# Designing a minibinder against a Marinomonas FMN reductase

The most distinctive residue of this site is an asparagine on a target helix, where the starting binder gathers a cluster of hydrogen bonds. The target is the NADPH-dependent FMN reductase from Marinomonas, possibly just one domain of it, and the binder is a three-helix miniprotein of 63 residues. All structures and binding outcomes here are computed, not measured.

Target sequence: MKVFAFGASGSNTSINQKLALFAANKLPCSTDIELSTLTEDDFDLPLFTAQKEQELEQTFGNKAHPKAQAFLDNIAAADLVIVSFAEHNGNYSAAFKNLFDWSTRIEQKIFQNKPTLLLATSPGVRGGKSVLEIAEKSLPRFGAALVGALSIPSFFDAFDENMTLLRNDELSYKMDTLLKDLLSYAEKA

Starting binder: MTEEEEQARRLGRLMARMLLRKIDPSLPEEEQDAIVLQFAADNGFTPEQGEAILAFYRERRSQ

Structure prediction before any mutation:
Amino acid sequence: MKVFAFGASGSNTSINQKLALFAANKLPCSTDIELSTLTEDDFDLPLFTAQKEQELEQTFGNKAHPKAQAFLDNIAAADLVIVSFAEHNGNYSAAFKNLFDWSTRIEQKIFQNKPTLLLATSPGVRGGKSVLEIAEKSLPRFGAALVGALSIPSFFDAFDENMTLLRNDELSYKMDTLLKDLLSYAEKA
Amino acid sequence: MTEEEEQARRLGRLMARMLLRKIDPSLPEEEQDAIVLQFAADNGFTPEQGEAILAFYRERRSQ
Repeated sequence: MKVFAFGASGSNTSINQKLALFAANKLPCSTDIELSTLTEDDFDLPLFTAQKEQELEQTFGNKAHPKAQAFLDNIAAADLVIVSFAEHNGNYSAAFKNLFDWSTRIEQKIFQNKPTLLLATSPGVRGGKSVLEIAEKSLPRFGAALVGALSIPSFFDAFDENMTLLRNDELSYKMDTLLKDLLSYAEKA
Repeated sequence: MTEEEEQARRLGRLMARMLLRKIDPSLPEEEQDAIVLQFAADNGFTPEQGEAILAFYRERRSQ
């Protein structure tokens, strides 16, 4: 089972990176898991503008920024996708939005009809709920086969330091249900 | 072993297997080890988690 799990944050200490990896680790898969993820360097590309796209095209003969292509290649190789969104001002992080924008210049269906689980968390009680709602409404148009979405409020109260236990039984049950559904979708593909 | 300990060990093995696919095996072992620890730091793993990933990486590399 090939799993691509990442935090849509651009920070190497992101709580959303930790949540994405936690969810991948809880997958009730009977076969071996081949895990792939992103690091901060995978978000290190210029701010998308029409001029930057033209400069890229003149230099390489196409619109495929190497880091955007690598992001799409991770999705293409995966049987399923898990993404946890950082919320900045009620929306995506700038780092993710930029990677997203560059990626759509290569392939508008960036999630390539892969089974996709959407997560979000924050230190506060909102748990990234606004960005999660945006993603849930938007990403099917960009090729996400949505399995579901789950907000984890109050990250530092919900998890131990080592990310081994989700302390809220209701959220843990919802997570496990979504992970079972995610595997079921991936196995049908 | 507790469920928490089992989950931590499983994650460590998954990350180590991923790194074995990514890291050039012809590099000096000290360079490979430094890349593993840097990856763990870059992904927000604790120092204890980074050492666990490295231990699994070294074990699998020797096989």

That asparagine is the target's N25, contacted by Q7, R10 and L11 on the binder's first helix. Further along this helix, L14, M18 and R21 lie against the target strand running from I33 to S36. The binder's second helix and the following loop reach target Q17, L21, T39 and E161.

Each variant makes one substitution in the parent sequence, meaning the best design at that point, and is compared with it.

## The second helix and its loop

Substituting T to P at position 46 is predicted to leave binding about the same. This binder loop residue rests against target E161 as either threonine or proline. Elsewhere, binder D42 picks up contact with target N12, while binder F45 leaves target L21 and binder Q49 loses its hydrogen bond to the backbone of target N162. These shifts may offset each other, and the parent sequence is unchanged.

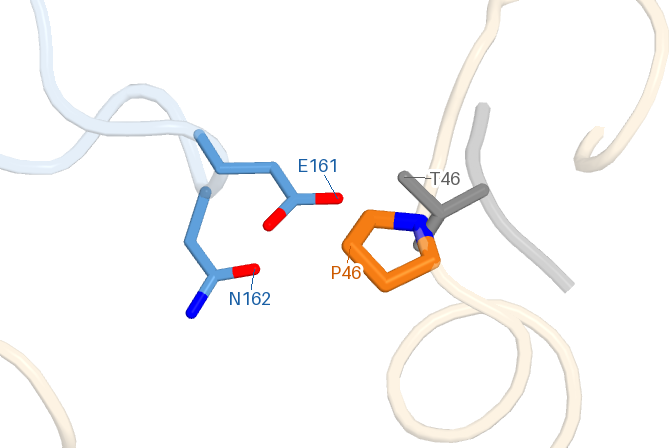
T to P at position 46 beside target E161 and N162, with the old side chain in gray, the new one in orange and target residues in blue. These views use one predicted model apiece and draw its polar contacts as dashes; the description keeps to bonds found in a majority of the models.

With N to L at position 43, the variant is expected to be a stronger binder. The asparagine, on the second helix, hydrogen bonds to target Q17. Leucine instead packs against both Q17 and N12 of the target, and the backbone of binder D42 gains a hydrogen bond to N12, although binder F45 loses touch with target L21.

A surface hydrogen bond often earns little, because water can satisfy the same groups. Covering the patch with a nonpolar side chain is plausibly worth more. L43 joins the parent sequence.

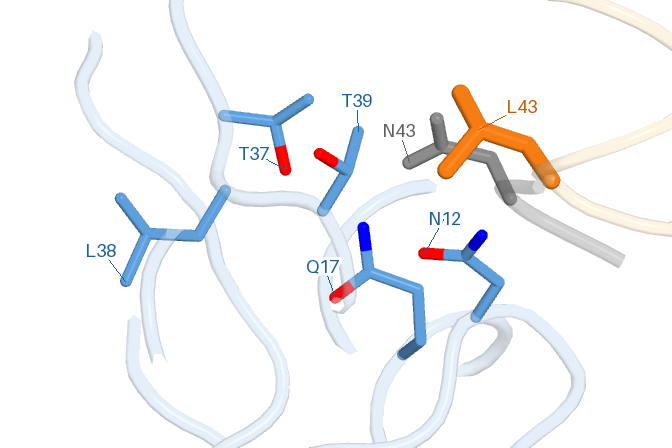
N to L at position 43, with target N12, Q17 and T37 to T39.

## The first helix near target N25

L to R at position 14 is predicted to be harmless, but no improvement. In the parent sequence, this leucine sits against target N25 and I33. Arginine keeps the I33 contact, reaches target L35, hydrogen bonds to the side chain and backbone of N25, and forms a salt bridge with target D32. Binder K22 also pairs with target D42.

The neighbours lose out, however. Binder Q7 gives up its side-chain hydrogen bond to N25, and binder R10 loses both its packing there and its bond to the backbone of target L27. The new arginine may largely be displacing existing interactions, and L14 stays.

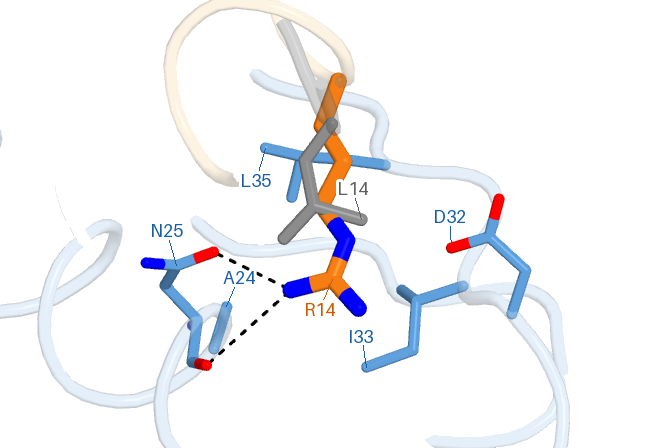
L to R at position 14, among target A24, N25, D32, I33 and L35.

The variant with R to T at position 10 is predicted to bind worse. Binder R10 lies along target N25 and hydrogen bonds to the target backbone at N25 and L27, whereas threonine only grazes N25. Arginine carries hydrogen-bond donors at the end of a long side chain, well suited to exposed backbone carbonyls, and threonine is probably too short to stand in. The parent sequence keeps R10.

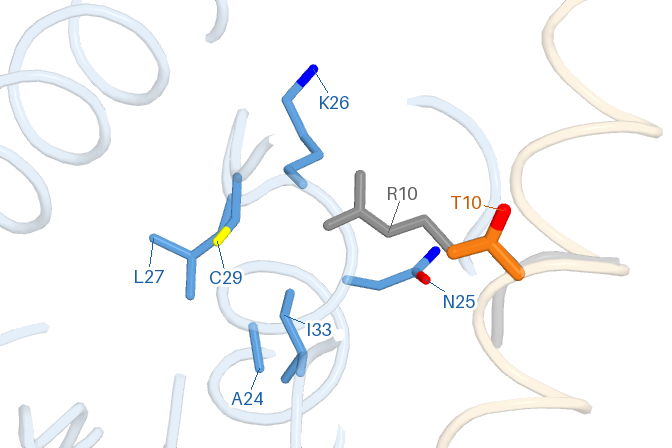
R to T at position 10, facing target A24 to L27, C29 and I33.

## The patch around target Q17

Changing L to E at position 43 is predicted to destabilize the complex severely. Glutamate hydrogen bonds to target Q17, as the original asparagine does, but leucine's packing on target N12 and Q17 disappears. So does the bond from the backbone of binder D42 to N12.

Both polar residues tried here bond to Q17, and both are predicted to trail leucine. That suggests packing matters more than the bond, with glutamate perhaps paying extra to strip water from its charge. L43 is retained.

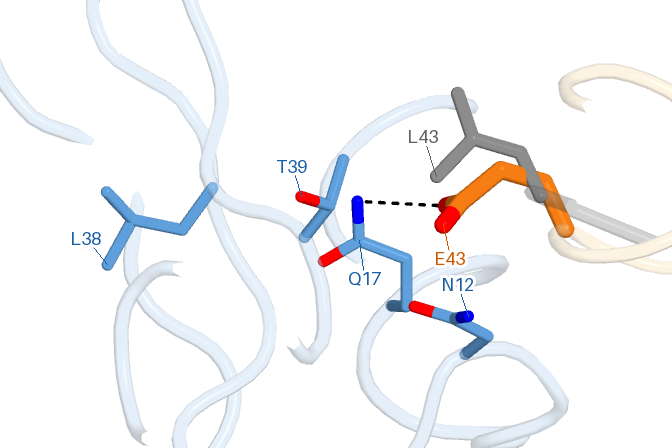
L to E at position 43, near target N12, Q17, L38 and T39.

## Along the first helix

Q to M at position 7 is predicted to be helpful. The binder's backbone hydrogen bond to target N25 survives, as does contact with target T164. Glutamine's side-chain bond to N25 gives way to methionine packing across target N25 and K26. The likely gain is a better fit between the target helix and the loop carrying T164, though other side chains might also fit that space. M7 is carried forward alongside L43.

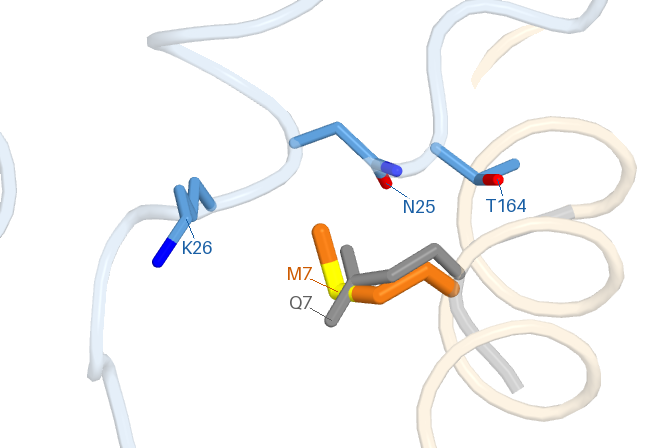
Q to M at position 7, with target N25, K26 and T164.

R to I at position 17 gives what is expected to be a weaker binder. In the current parent sequence, R17 lies against target D32 and forms a salt bridge with it. Isoleucine, shorter and uncharged, finds no lasting contact with the target.

Losing the charge pair is a reasonable explanation, but other contacts move too. Binder M7 leaves target T164 and binder L43 leaves target N12, while binder K22 gains a salt bridge to target D42. The cost cannot be assigned to one interaction, and R17 remains.

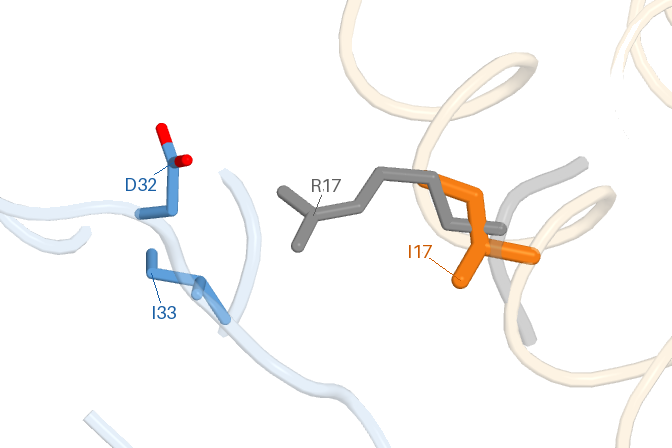
R to I at position 17, opposite target D32 and I33.

For M to N at position 7, predicted binding is essentially unchanged. Asparagine keeps the backbone bond to target N25 and the contact with target T164. It gives up methionine's packing on target N25 and K26, but adds a hydrogen bond to the backbone of T164. This position apparently need not be hydrophobic, since a short polar residue can compensate in another way. The parent sequence continues with M7.

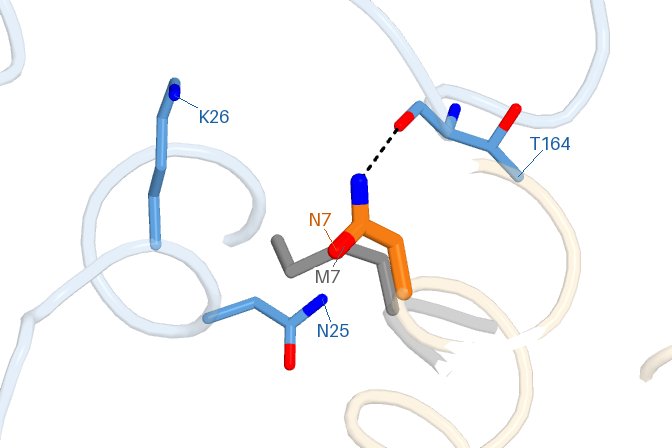
M to N at position 7, beside target N25, K26 and T164.

Substituting R to I at position 10 is predicted to be very harmful. The variant has no reliably modelled binding arrangement, so there are no new contacts to interpret. Isoleucine's side chain cannot make the hydrogen bonds that arginine offers to the target backbone at N25 and L27. Together with the threonine result, this suggests that R10 is an anchor whose reach and donor groups matter, and it is kept.

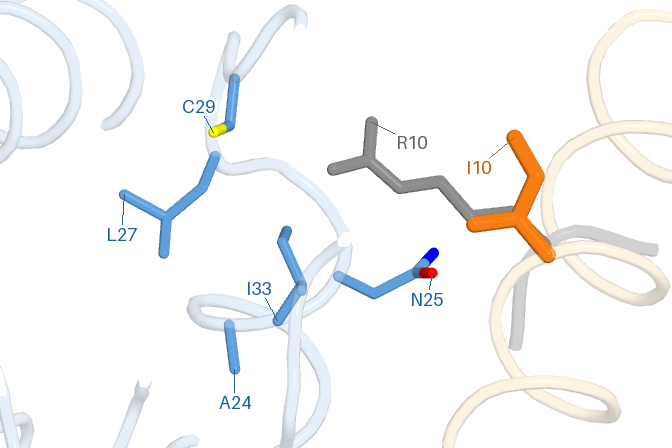
R to I at position 10, with target A24, N25, L27, C29 and I33.

## The target loops at E161 and N12

T to P at position 46, now made in a parent sequence carrying M7 and L43, is predicted to stabilize the complex greatly. Here the threonine only brushes target N162, while proline packs against both E161 and N162. Binder L11 and M15 gain contact with target L21, and binder K22 with target T39. Several contacts go: the salt bridge from binder R17 to target D32, the packing of binder L43 on target N12, and the bond from binder Q49 to N162.

Proline restricts the backbone and may hold the loop in a shape that seats the whole binder better. Its neutral result in the starting design suggests that this benefit depends on M7, L43 or both. A substitution can therefore be worth retesting once its background changes. P46 enters the parent sequence.

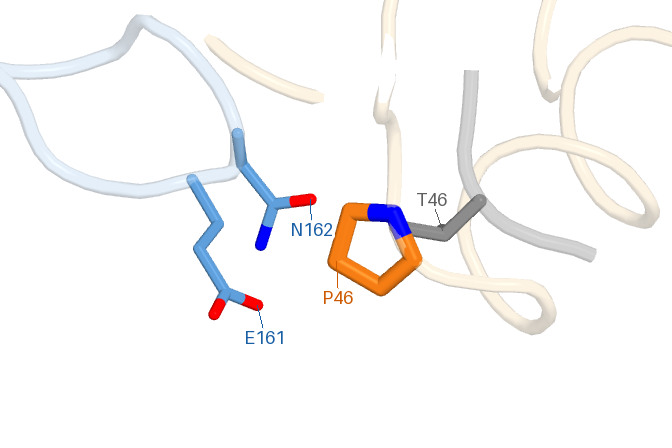
T to P at position 46, next to target E161 and N162.

With D to Y at position 42, the design is predicted to bind far worse. The binder's aspartate, on the second helix, touches target N12 and T13, while tyrosine touches only N12. The first helix also loses packing, with binder L11, L14 and K22 parting from target L21, L35 and T39 respectively. The bulky ring may shift how the binder sits, although this variant cannot separate added size from lost charge. Binder D42 stays.

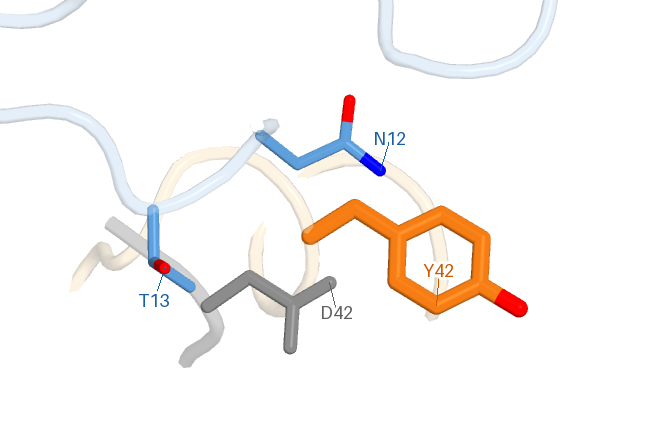
D to Y at binder position 42, beside target N12 and T13.

## The first helix against target L21 and the strand

L to G at position 11 is predicted to be harmless. Leucine packs on target L21 and N25, and glycine retains only the backbone hydrogen bond to N25. Binder M15 also loses target L21, and binder F39 loses target T39. Since glycine removes packing and generally weakens helices, the contacts do not explain the neutral result. L11 remains in the parent sequence.

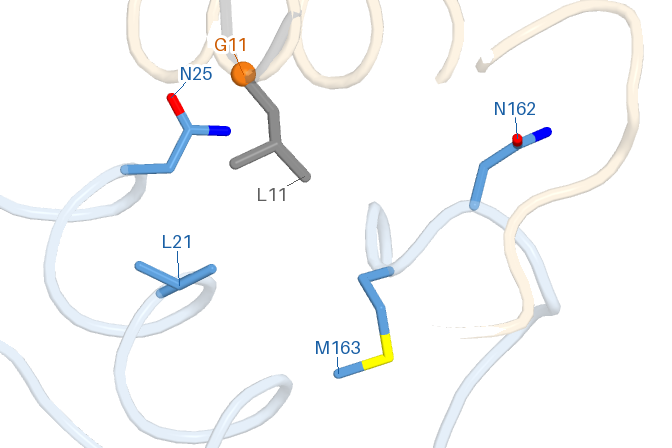
L to G at position 11, with target L21, N25, N162 and M163.

The variant carrying K to W at position 22 is expected to be a weaker binder. Lysine lies against target T39 and forms a salt bridge with target D42. Tryptophan spreads over target T37, L38 and T39 but cannot pair with the charge. Binder L11 and M15 also come away from target L21, and binder F39 from T39. The wider local contact probably fails to repay the lost salt bridge and altered seating, and K22 is kept.

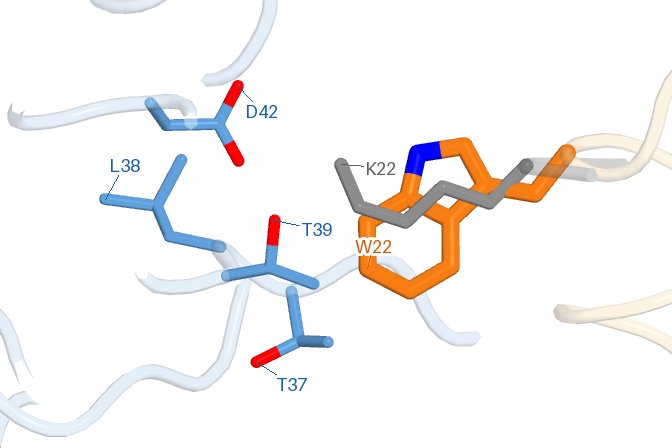
K to W at position 22, facing target T37, L38, T39 and D42.

R to K at position 21 is predicted to neither stabilize nor destabilize the complex appreciably. Arginine rests on target E34 and hydrogen bonds to the backbone of target L35. Lysine preserves that bond, forms a salt bridge with E34 and hydrogen bonds to target S36. These added polar contacts may earn little in competition with water. The parent sequence retains R21.

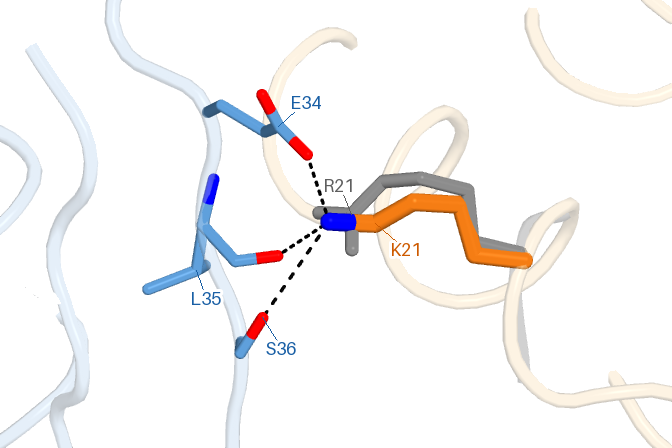
R to K at position 21, along target E34, L35 and S36.

Changing R to N at position 21 leaves predicted binding about level. The shorter asparagine loses the bond to the backbone of target L35 and hardly reaches target E34. With lysine adding interactions and asparagine removing them to similarly little effect, this position seems to contribute little overall. The substitution is not carried forward.

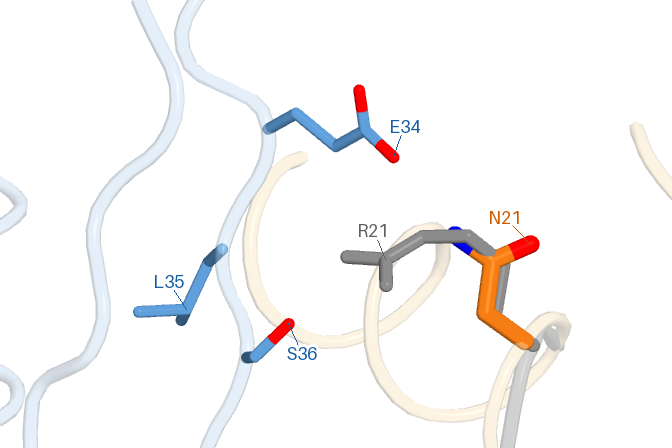
R to N at position 21, opposite target E34, L35 and S36.

## The whole interface

The best design overall combines Q to M at position 7, N to L at position 43 and T to P at position 46. It is expected to be a far stronger binder than the starting design, and its interface is modelled with confidence.

Final binder: MTEEEEMARRLGRLMARMLLRKIDPSLPEEEQDAIVLQFAADLGFPPEQGEAILAFYRERRSQ

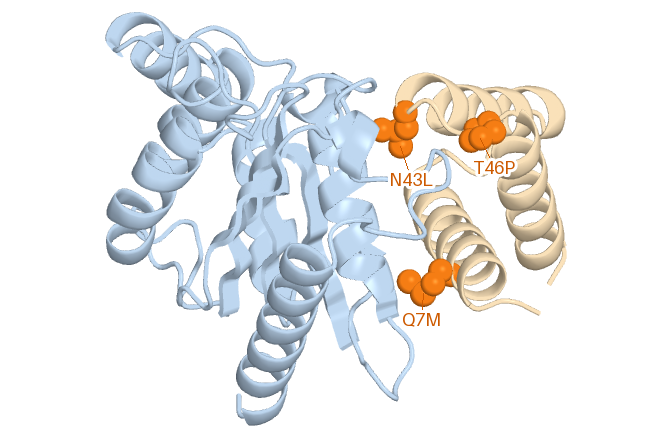
The final complex, with the target in pale blue, the binder in pale orange and the substituted side chains M7, L43 and P46 as orange spheres.

On the first helix, the predictions favor arginine at position 10 to reach the target backbone at N25 and L27, supported by methionine or asparagine at position 7. They prefer lysine to tryptophan at position 22, opposite target D42. They also prefer arginine to isoleucine at position 17, although its salt bridge is absent from the final complex. Binder positions 11, 14 and 21 tolerate the substitutions tried, and extra polar contacts at 14 or 21 bring no predicted gain.

On the second helix and loop, the predictions favor nonpolar leucine at position 43, which ends up against target Q17 and K18, and the small, acidic aspartate at position 42, beside target N12 and T13. With M7 and L43 in place, they strongly favor proline at position 46, against target E161 and N162. The choices they most disfavor are short, branched side chains at position 10, glutamate at position 43 and bulky aromatics at binder positions 22 and 42.